# Substitutions in a nanobody designed against acyl carrier protein

The target was a bacterial acyl carrier protein.

Target sequence: MLSPCSKEQVHQAVAAWAGVSVDQVSVRTPLNGLGGKSWPEDAPSLISVLEELCGCNIPDVDYEIWEQVDEIDRYLGAD

Starting nanobody, numbered sequentially along the chain: DVQLVESGGGLVQPGGSLRLSCAASESVFSGQVMAWYRQGPGEQRELVAVIASSGIALYADSVKGRFTISRDNAKNMVYLLMSNLRPEDTAVYYCNRINVEPWGQGTQVTVSS

Structure prediction before any mutation:
């Protein structure tokens, strides 16, 4: 029962992936272009971390269409 | 429940290297994403590096190319190899899961000429 991840944990992972401060990550922050990353092209490394962090499986077809950070939060049930 | 012990810190000259170690209990470590954080004087704790159980690693921009996070899943160990150290790397370094209480005591790294 280390599964439930929080919004803060998700945002910290996003910030690390993008190479930006967590203060630059908010619910409306676009994924494509953050820290020079391309979505979905650079996504697999973040997705792998999120899957382990939150104890879930995130298929390609689900994450490839995400545009903003809140879509990650909502998909993972992170608060 | 204190299940994290950081070690390997010390005083080092700029440009030097250190290897930090984190011994974690199986309950904290197994199957979990692990991370190193640091907290400098008067600063908030900040994420330095993350490592998934698979070995996939993510790094803060400030340390990318200089620090390497690694893990030994058989021994429940996480490591941070720090190279080309700078004075701004001076901090107490903590190992944990991502942003989860409780924290260990940390290990002090001081980079000073």
């Amino acid at each position: 029962m280390l599964s439930p991840c929080s919004k803060e944990q998700v945002h910290q992972a996003v910030a690390a992936w993008a190479g930006v401060s967590v203060d630059q990550v908010s619910v409306r922050t676009p994924l494509n272009g953050l820290g020079g990353k391309s979505w979905p092209e650079d996504a697999p490394s973040l997705i792998s971390v999120l899957e382990e962090l939150c104890g879930c499986n995130i298929p390609d077809v689900d994450y490839e269409i995400w545009e903003q950070v809140d879509e990650i939060d909502r998909y993972l049930g992170a608060d | 429940d204190v299940q994290l012990v950081e070690s390997g810190g010390g005083l080092v000259q700029p440009g030097g290297s250190l290897r930090l170690s984190c011994a974690a209990s199986e309950s904290v470590f197994s199957g979990q994403v692990m991370a190193w954080y640091r907290q400098g004087p008067g600063e908030q704790r900040e994420l330095v590096a993350v490592i998934a159980s698979s070995g996939i690693a993510l790094y803060a921009d400030s340390v990318k190319g200089r620090f390497t996070i690694s893990r030994d899943n058989a021994k429940n160990m996480v490591y941070l190899l720090m190279s080309n150290l700078r004075p701004e790397d001076t901090a107490v370094y903590y190992c944990n899961r991502i942003n989860v209480e409780p924290w260990g005591q940390g290990t002090q790294v001081t980079v000073s000429s």

All structures and effects reported here came from computational prediction rather than measurement.

## 1. Positions 33, 59 and 99

The first variant combined p.Val33Phe, p.Tyr59Phe and p.Asn99Ile in the binder. Val33, in CDR1, had rested against target Val49, Glu52 and Leu53, while Tyr59 (CDR2) and Asn99 (CDR3) only grazed the target. When these substitutions were introduced, predicted binding weakened greatly, and the starting design remained the parent sequence. The variant could not be placed reliably on the target. Crowding at position 33 was plausible but was not tested alone.

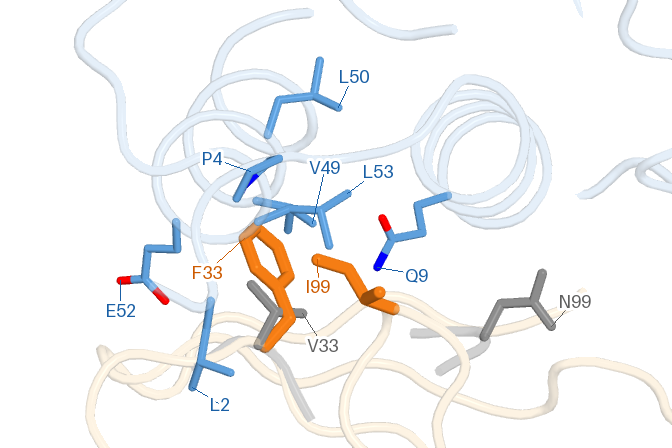
Binder p.Val33Phe and p.Asn99Ile, overlaid on the parent pose near target Gln9, Val49, Glu52 and Leu53, with old side chains gray, new ones orange and target residues blue. Throughout, dashed lines are the polar contacts of just the one model drawn; the text goes by what most predictions agree on, which may be fewer bonds.

## 2. Position 53

In CDR2, p.Ser53Arg replaced a serine that hydrogen-bonded to target Glu52 through both backbone and side chain. The predicted effect was a far looser hold, with no dependable binding geometry. Although arginine complements glutamate in charge, it may have been too long for such a close contact.

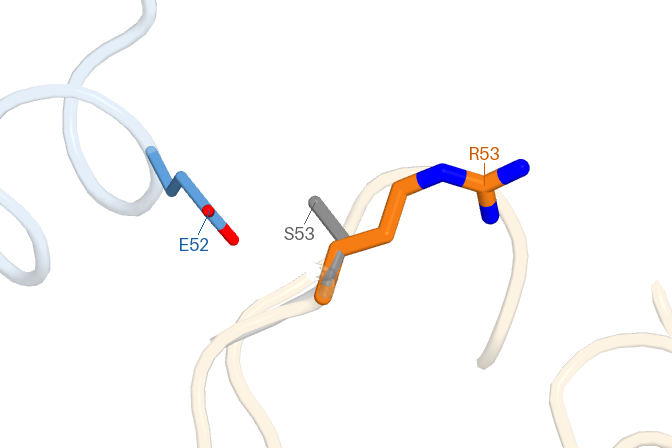
Binder p.Ser53Arg beside target Glu52.

## 3. Position 53

The same serine, with its bonds to target Glu52, was next exchanged by p.Ser53Asp. In this case, modelled binding became much worse. Aspartate probably set one negative charge against another while removing a hydrogen-bond donor.

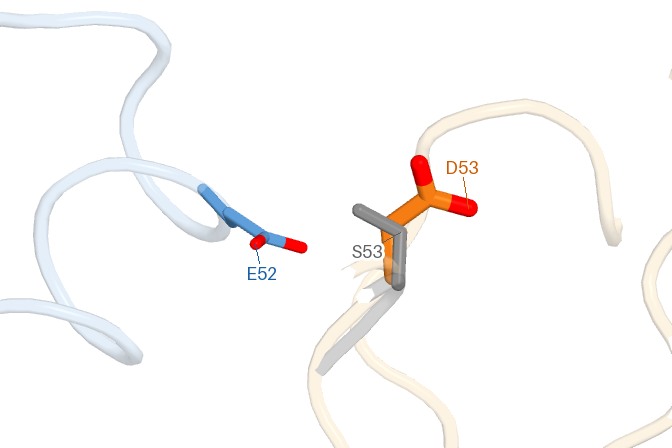
Binder p.Ser53Asp next to target Glu52.

## 4. Positions 27, 33, 58 and 100

This variant carried p.Ser27Thr, p.Val33Ile, p.Leu58Glu and p.Val100Glu. Binder Leu58, in CDR2, had lain against target Ala16, Trp17 and Val49, and Val33 adjoined it on target Val49. Binder Val100 brushed target Gln9, while Ser27 made no lasting contact. Computationally, the variant bound very unfavorably compared with the parent sequence. Burying a charge at position 58 was a likely cost, although the other substitutions could have contributed.

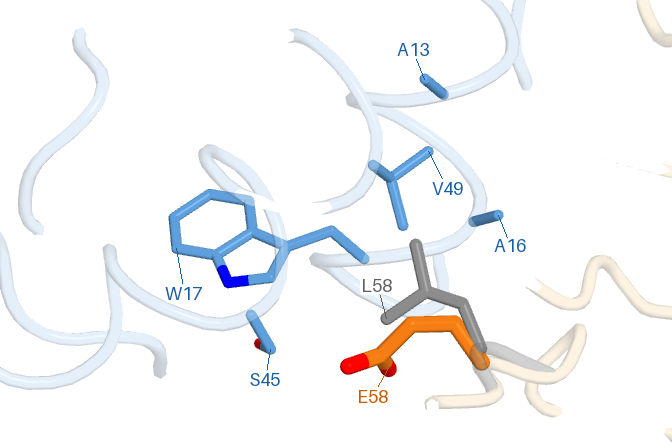
Binder p.Leu58Glu, overlaid on the parent pose near target Ala16, Trp17 and Val49.

## 5. Position 52

The substitution p.Ala52Val enlarged a CDR2 residue that lightly touched target Val49 and Glu52. Compared with the parent sequence, it produced far looser predicted binding. Such light contacts did not explain the loss, though a branched side chain may have lacked room.

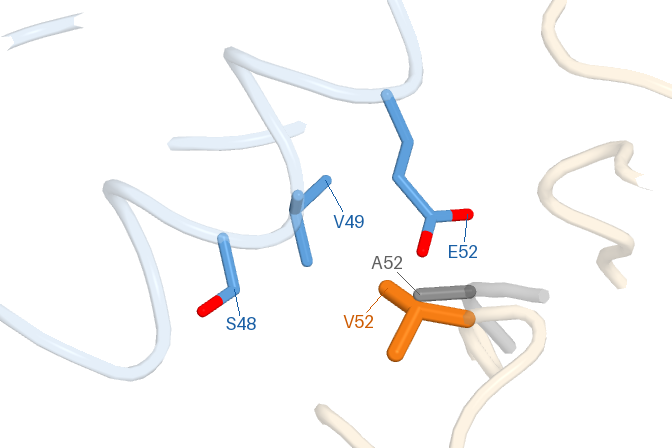
Binder p.Ala52Val near target Ser48, Val49 and Glu52.

## 6. Position 58

With p.Leu58Trp, the largest aromatic side chain replaced the leucine that met target Ala16, Trp17 and Val49. What this did to computed binding was to weaken it severely. The double ring presumably exceeded the space on this nonpolar patch.

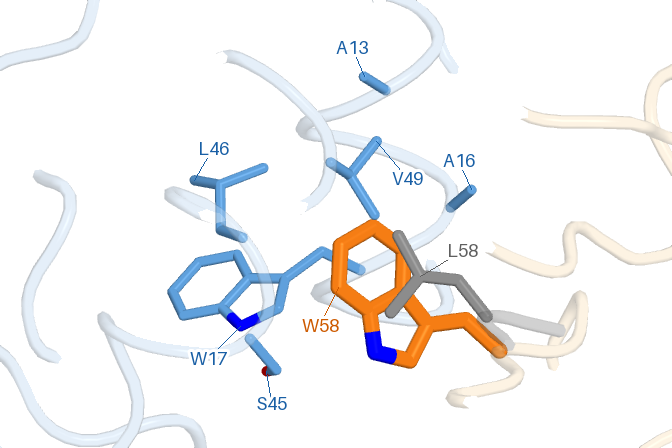
Binder p.Leu58Trp among target Ala16, Trp17, Ser45, Leu46 and Val49.

## 7. Positions 56, 59, 97 and 99

Here p.Ile56Met, p.Tyr59Arg, p.Arg97Tyr and p.Asn99Arg were combined. Binder Ile56 had leaned on target Ser45, Tyr59 had grazed target Ala16 and Gly19, and Asn99 had skimmed target Glu8, Gln9 and Gln12. Binder Arg97 had no persistent partner. Once they were introduced, predicted binding fell sharply and no credible complex emerged. The original contacts pointed to no single cause.

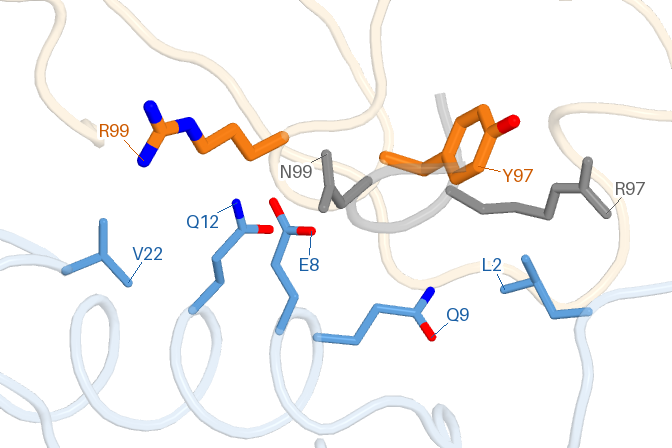
Binder p.Asn99Arg and p.Arg97Tyr near target Glu8, Gln9 and Gln12.

## 8. Positions 29, 53, 58 and 100

This variant joined p.Phe29Ile, p.Ser53Thr, p.Leu58Phe and p.Val100Arg. Binder Ser53 had bonded to target Glu52, and Leu58 had covered target Ala16, Trp17 and Val49. Binder Phe29 had no regular contact, and Val100 only brushed target Gln9. The predicted effect was a tighter hold, and all four substitutions entered the parent sequence.

Binder Phe58 retained the leucine's partners and added target Ser45 and Leu46, while Thr53 kept the hydrogen bonds and also nestled against target Glu52. Positions 29 and 100 gained no contacts. Elsewhere, binder Val50 met target Ala16, binder Asp61 left target Gly19, and binder Lys64 no longer lay near the like charge of target Lys37. Fuller packing by a ring smaller than tryptophan was a plausible explanation, but no substitution was isolated.

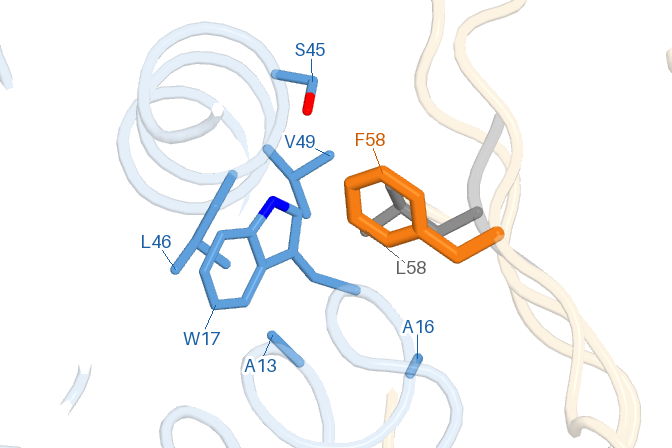
Binder p.Leu58Phe among target Ala16, Trp17, Ser45, Leu46 and Val49.

## 9. Positions 52, 53 and 58

The substitutions p.Ala52Ser, p.Thr53Val and p.Phe58His altered the binder's light touch on target Val49 and Glu52, its bonding to target Glu52, and its ring on the Trp17 patch, respectively. For this combination, modelled binding became far worse, and the parent sequence was retained. Polar histidine may have suited the patch poorly, although its share was unresolved.

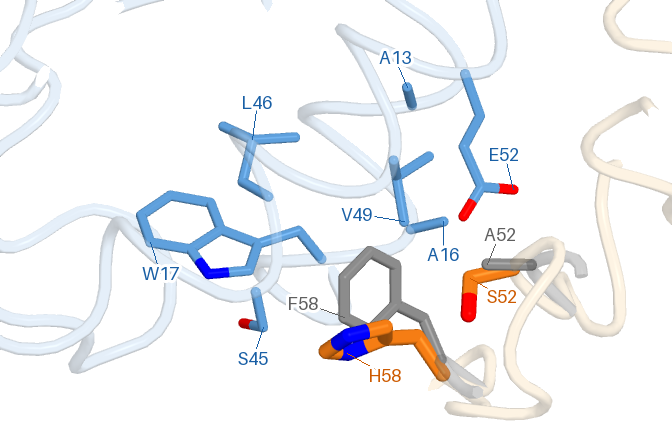
Binder p.Phe58His and p.Ala52Ser, overlaid on the parent pose near target Trp17, Val49 and Glu52.

## 10. Position 53

Alone, p.Thr53Ile replaced the threonine that bonded to and rested against target Glu52. Computationally, the variant bound favorably compared with the parent sequence, which it succeeded. Binder Ile53 lost the side-chain hydrogen bond but kept the backbone bond and the packing, and binder Ser54 gained a backbone bond to target Glu52. The hydroxyl therefore appeared dispensable when an uncharged side chain could lie along the glutamate.

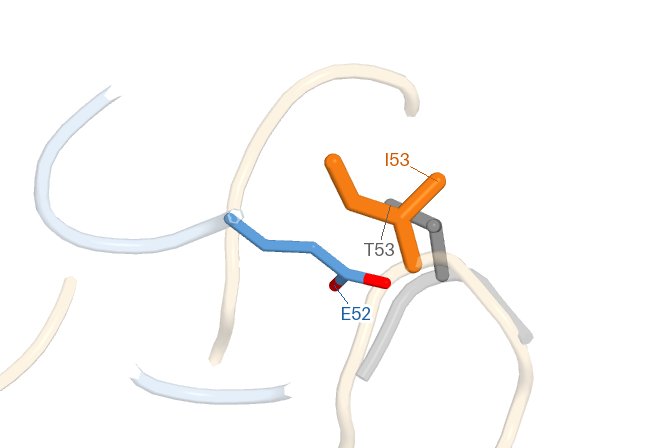
Binder p.Thr53Ile beside target Glu52.

## 11. Positions 33, 50 and 53

This variant carried p.Val33Met, p.Val50Phe and p.Ile53Arg. Binder Val33 had contacted target Val49, Glu52 and Leu53, Val50 had met target Ala16, and Ile53 had engaged target Glu52. Relative to the parent sequence, the set produced much looser predicted binding. Arginine at position 53 had already been unfavorable alone, and enlarging both valines may have added crowding.

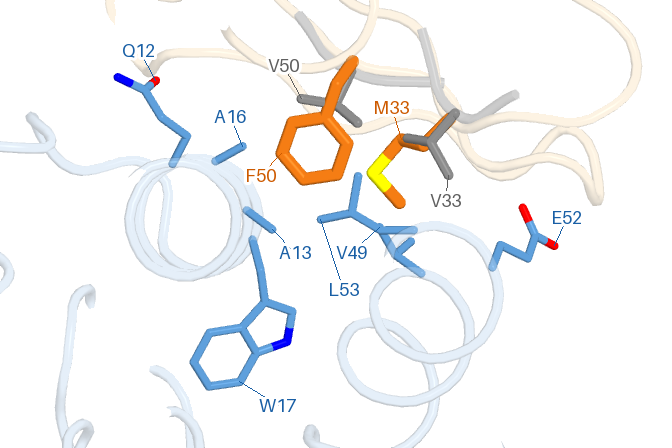
Binder p.Val33Met and p.Val50Phe, overlaid on the parent pose near target Ala16, Val49, Glu52 and Leu53.

## 12. Positions 32, 53 and 99

Next, p.Gln32Asn, p.Ile53Thr and p.Asn99Asp were combined. Binder Gln32 had lacked a stable partner, Ile53 had lain along target Glu52, and Asn99 had grazed target Glu8 and Gln12. What they did to predicted binding was to strengthen it, and the variant became the parent sequence.

Binder Thr53 restored the side-chain bond to target Glu52, Ser54 lost its backbone bond, and Asn32 lightly touched the same glutamate. Binder Asp99 settled against target Glu8, despite their like charges. Since isoleucine had earlier outperformed threonine, the gain may have come from position 32 or 99, but the contacts did not clearly explain it.

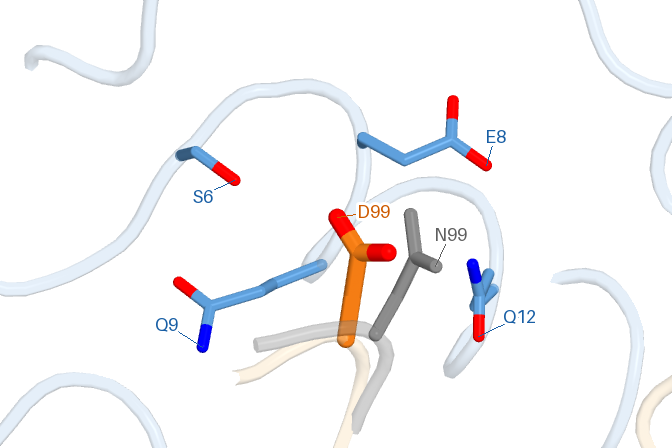
Binder p.Asn99Asp near target Ser6, Glu8, Gln9 and Gln12.

## 13. Positions 52, 59 and 98

This variant comprised p.Ala52Ser, p.Tyr59Phe and p.Ile98Asn. Binder Ile98, in CDR3, had formed a backbone hydrogen bond to target Gln9 and fitted against target Gln9, Gln12 and Leu53, whereas Ala52 and Tyr59 made only glancing contacts. When the three were introduced, computed binding weakened greatly. Loss of nonpolar packing at position 98 was a reasonable but unisolated explanation.

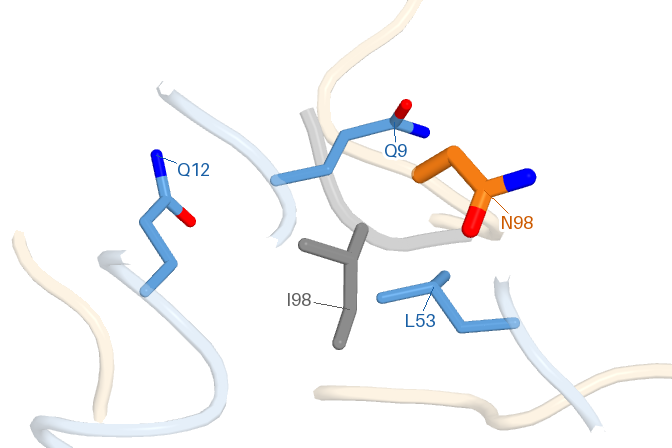
Binder p.Ile98Asn, overlaid on the parent pose near target Gln9, Gln12 and Leu53.

## 14. Position 58

The substitution p.Phe58Ala removed the ring spanning target Ala16, Trp17, Ser45, Leu46 and Val49. The predicted effect was a far looser hold, without a trustworthy arrangement of the chains. A methyl group probably left the patch unfilled. Together with the tryptophan variant, this suggested a limited range of acceptable sizes.

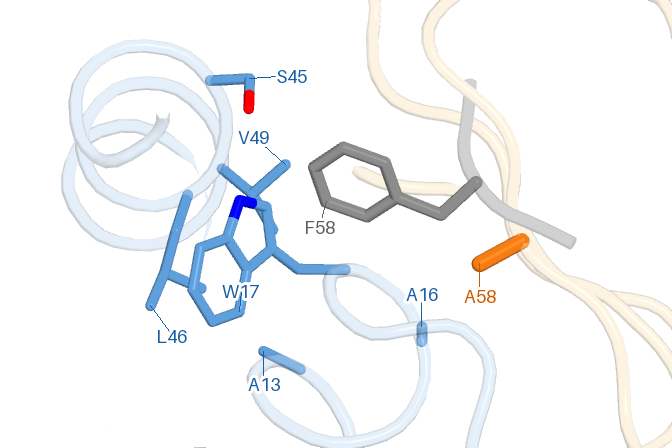
Binder p.Phe58Ala facing target Ala16, Trp17, Ser45, Leu46 and Val49.

## 15. Positions 33, 54 and 59

Here p.Val33Ile accompanied p.Ser54Arg and p.Tyr59Asp. Binder Val33 had sat against target Val49, Glu52 and Leu53, Ser54 had skimmed target Glu52, and Tyr59 had brushed target Ala16 and Gly19. With these substitutions, modelled binding became much worse. Every enlargement of binder Val33 had now accompanied a large loss, hinting at a snug site, though none was made alone.

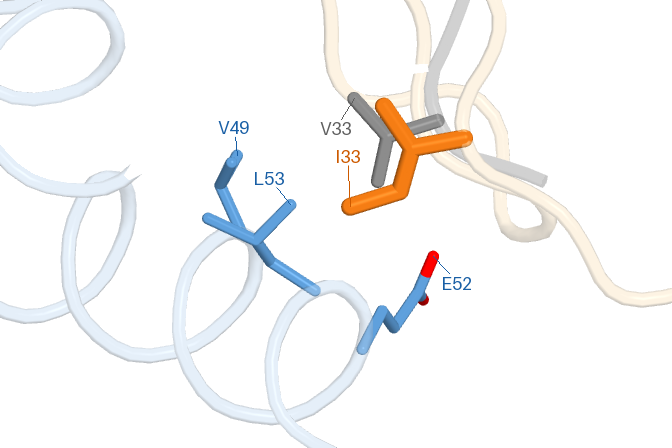
Binder p.Val33Ile near target Val49, Glu52 and Leu53.

## 16. Positions 53, 98 and 99

This variant carried p.Thr53Ile, p.Ile98Thr and p.Asp99Gln. Binder Thr53 had bonded to target Glu52, Ile98 had engaged target Gln9, Gln12 and Leu53, and Asp99 had met target Glu8. Computationally, it bound very unfavorably compared with the parent sequence. Because isoleucine at position 53 had helped earlier, the CDR3 substitutions were the likelier cause, perhaps through reduced packing at position 98.

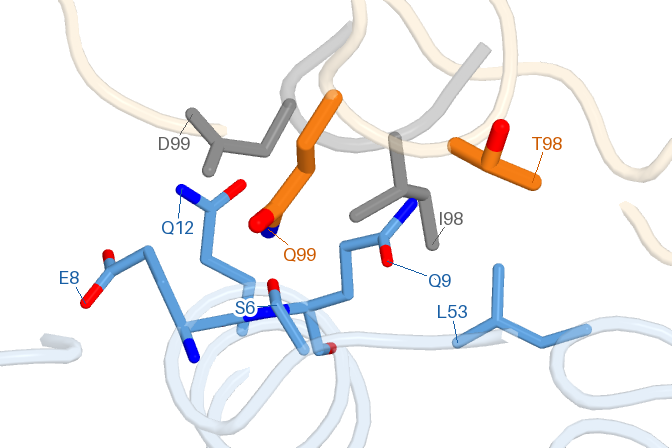
Binder p.Ile98Thr and p.Asp99Gln, overlaid on the parent pose near target Glu8, Gln9, Gln12 and Leu53.

## 17. Positions 52, 54 and 58

The substitutions p.Ala52His and p.Ser54His replaced small binder residues at the edge of target Glu52, while p.Phe58Leu returned the Trp17-facing position to its original residue. Compared with the parent sequence, they produced far looser predicted binding. Leucine had supported a modelled complex in the starting design, so crowding by histidine seemed the more probable cause.

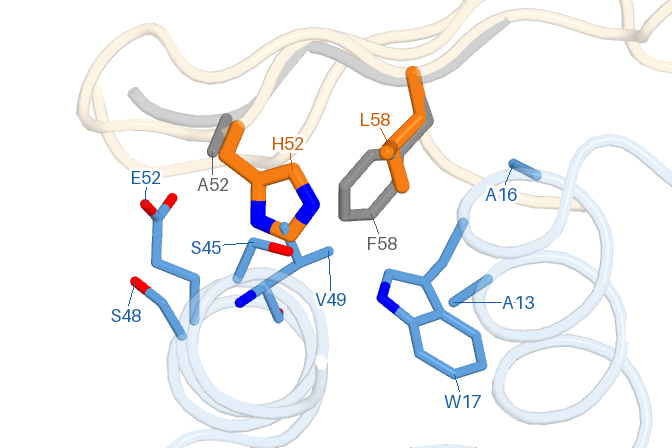
Binder p.Phe58Leu and p.Ala52His, overlaid on the parent pose near target Trp17, Val49 and Glu52.

## 18. Positions 53, 58, 99 and 100

This variant combined p.Thr53Glu, p.Phe58Ile, p.Asp99Gln and p.Arg100Met. The original residues had contacted target Glu52, the Trp17 patch, Glu8 and, faintly, Gln9, respectively. What the set did to computed binding was to weaken it severely. Repulsion from target Glu52 would have matched the aspartate result at position 53, although the lost ring could also have mattered.

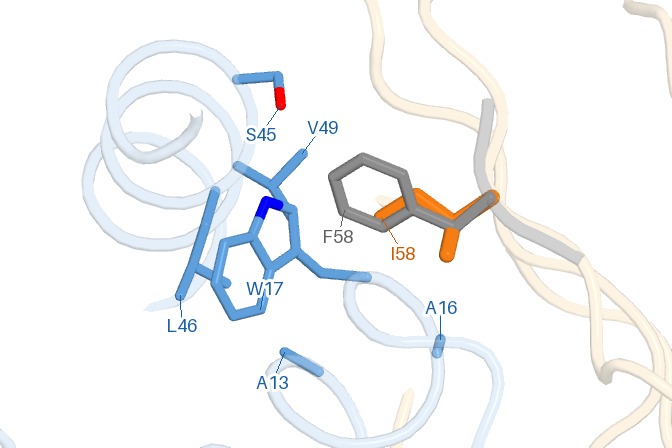
Binder p.Phe58Ile, overlaid on the parent pose near target Ala16, Trp17, Leu46 and Val49.

## 19. Position 99

The substitution p.Asp99Arg reversed the charge of the binder residue lying against target Glu8. When it was introduced, predicted binding weakened greatly, and no reliable complex was obtained. Charge pairing would have suggested the opposite, so arginine's length, or an effect on CDR3 shape, may have dominated.

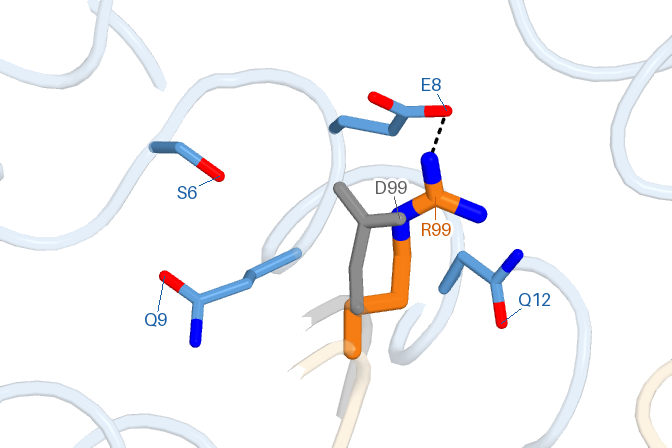
Binder p.Asp99Arg near target Ser6, Glu8, Gln9 and Gln12.

## The final design and what the target favored

Variant 12 was the best design, with a confidently modelled interface and far better predicted binding than the start. It carried p.Phe29Ile, p.Gln32Asn, p.Ser53Thr, p.Leu58Phe, p.Asn99Asp and p.Val100Arg.

Final sequence: DVQLVESGGGLVQPGGSLRLSCAASESVISGNVMAWYRQGPGEQRELVAVIATSGIAFYADSVKGRFTISRDNAKNMVYLLMSNLRPEDTAVYYCNRIDREPWGQGTQVTVSS

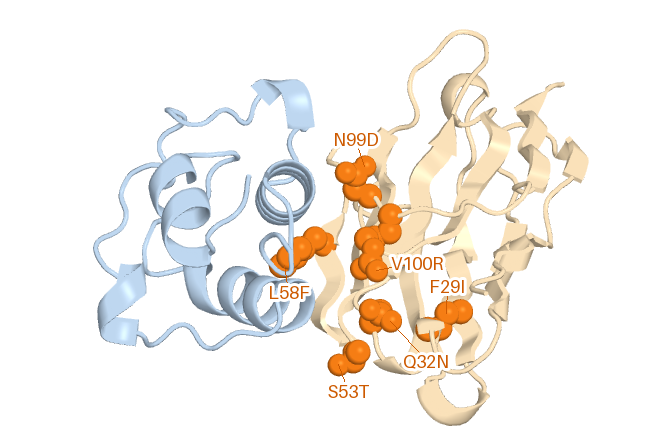
The final complex, with the target pale blue, the binder pale orange and side chains differing from the start as orange spheres.

The predictions favored close-fitting nonpolar side chains against the target's helices. Binder position 58 was best served by phenylalanine, covering target Ala16, Trp17, Ser45, Leu46 and Val49. Binder Val33, against target Val49, Glu52 and Leu53, and Ile98, against target Gln9, Gln12 and Leu53, appeared worth keeping, although each was changed only in combinations. Binder Val50 and Ile56 extended the packing to target Ala16 and Val49. From the framework, Tyr37 hydrogen-bonded to target Gln12, Leu47 rested against it, and Asp61 formed a backbone bond with target Gly19.

Beside the target's glutamates, fit appeared to matter more than opposite charge. The predictions favored threonine or isoleucine at binder position 53, preserving the backbone bond to target Glu52, and a short residue such as aspartate at position 99, beside target Glu8. They argued against either charge at position 53, arginine at 99, anything bulkier than alanine at 52, and residues as small as alanine or as large as tryptophan at 58.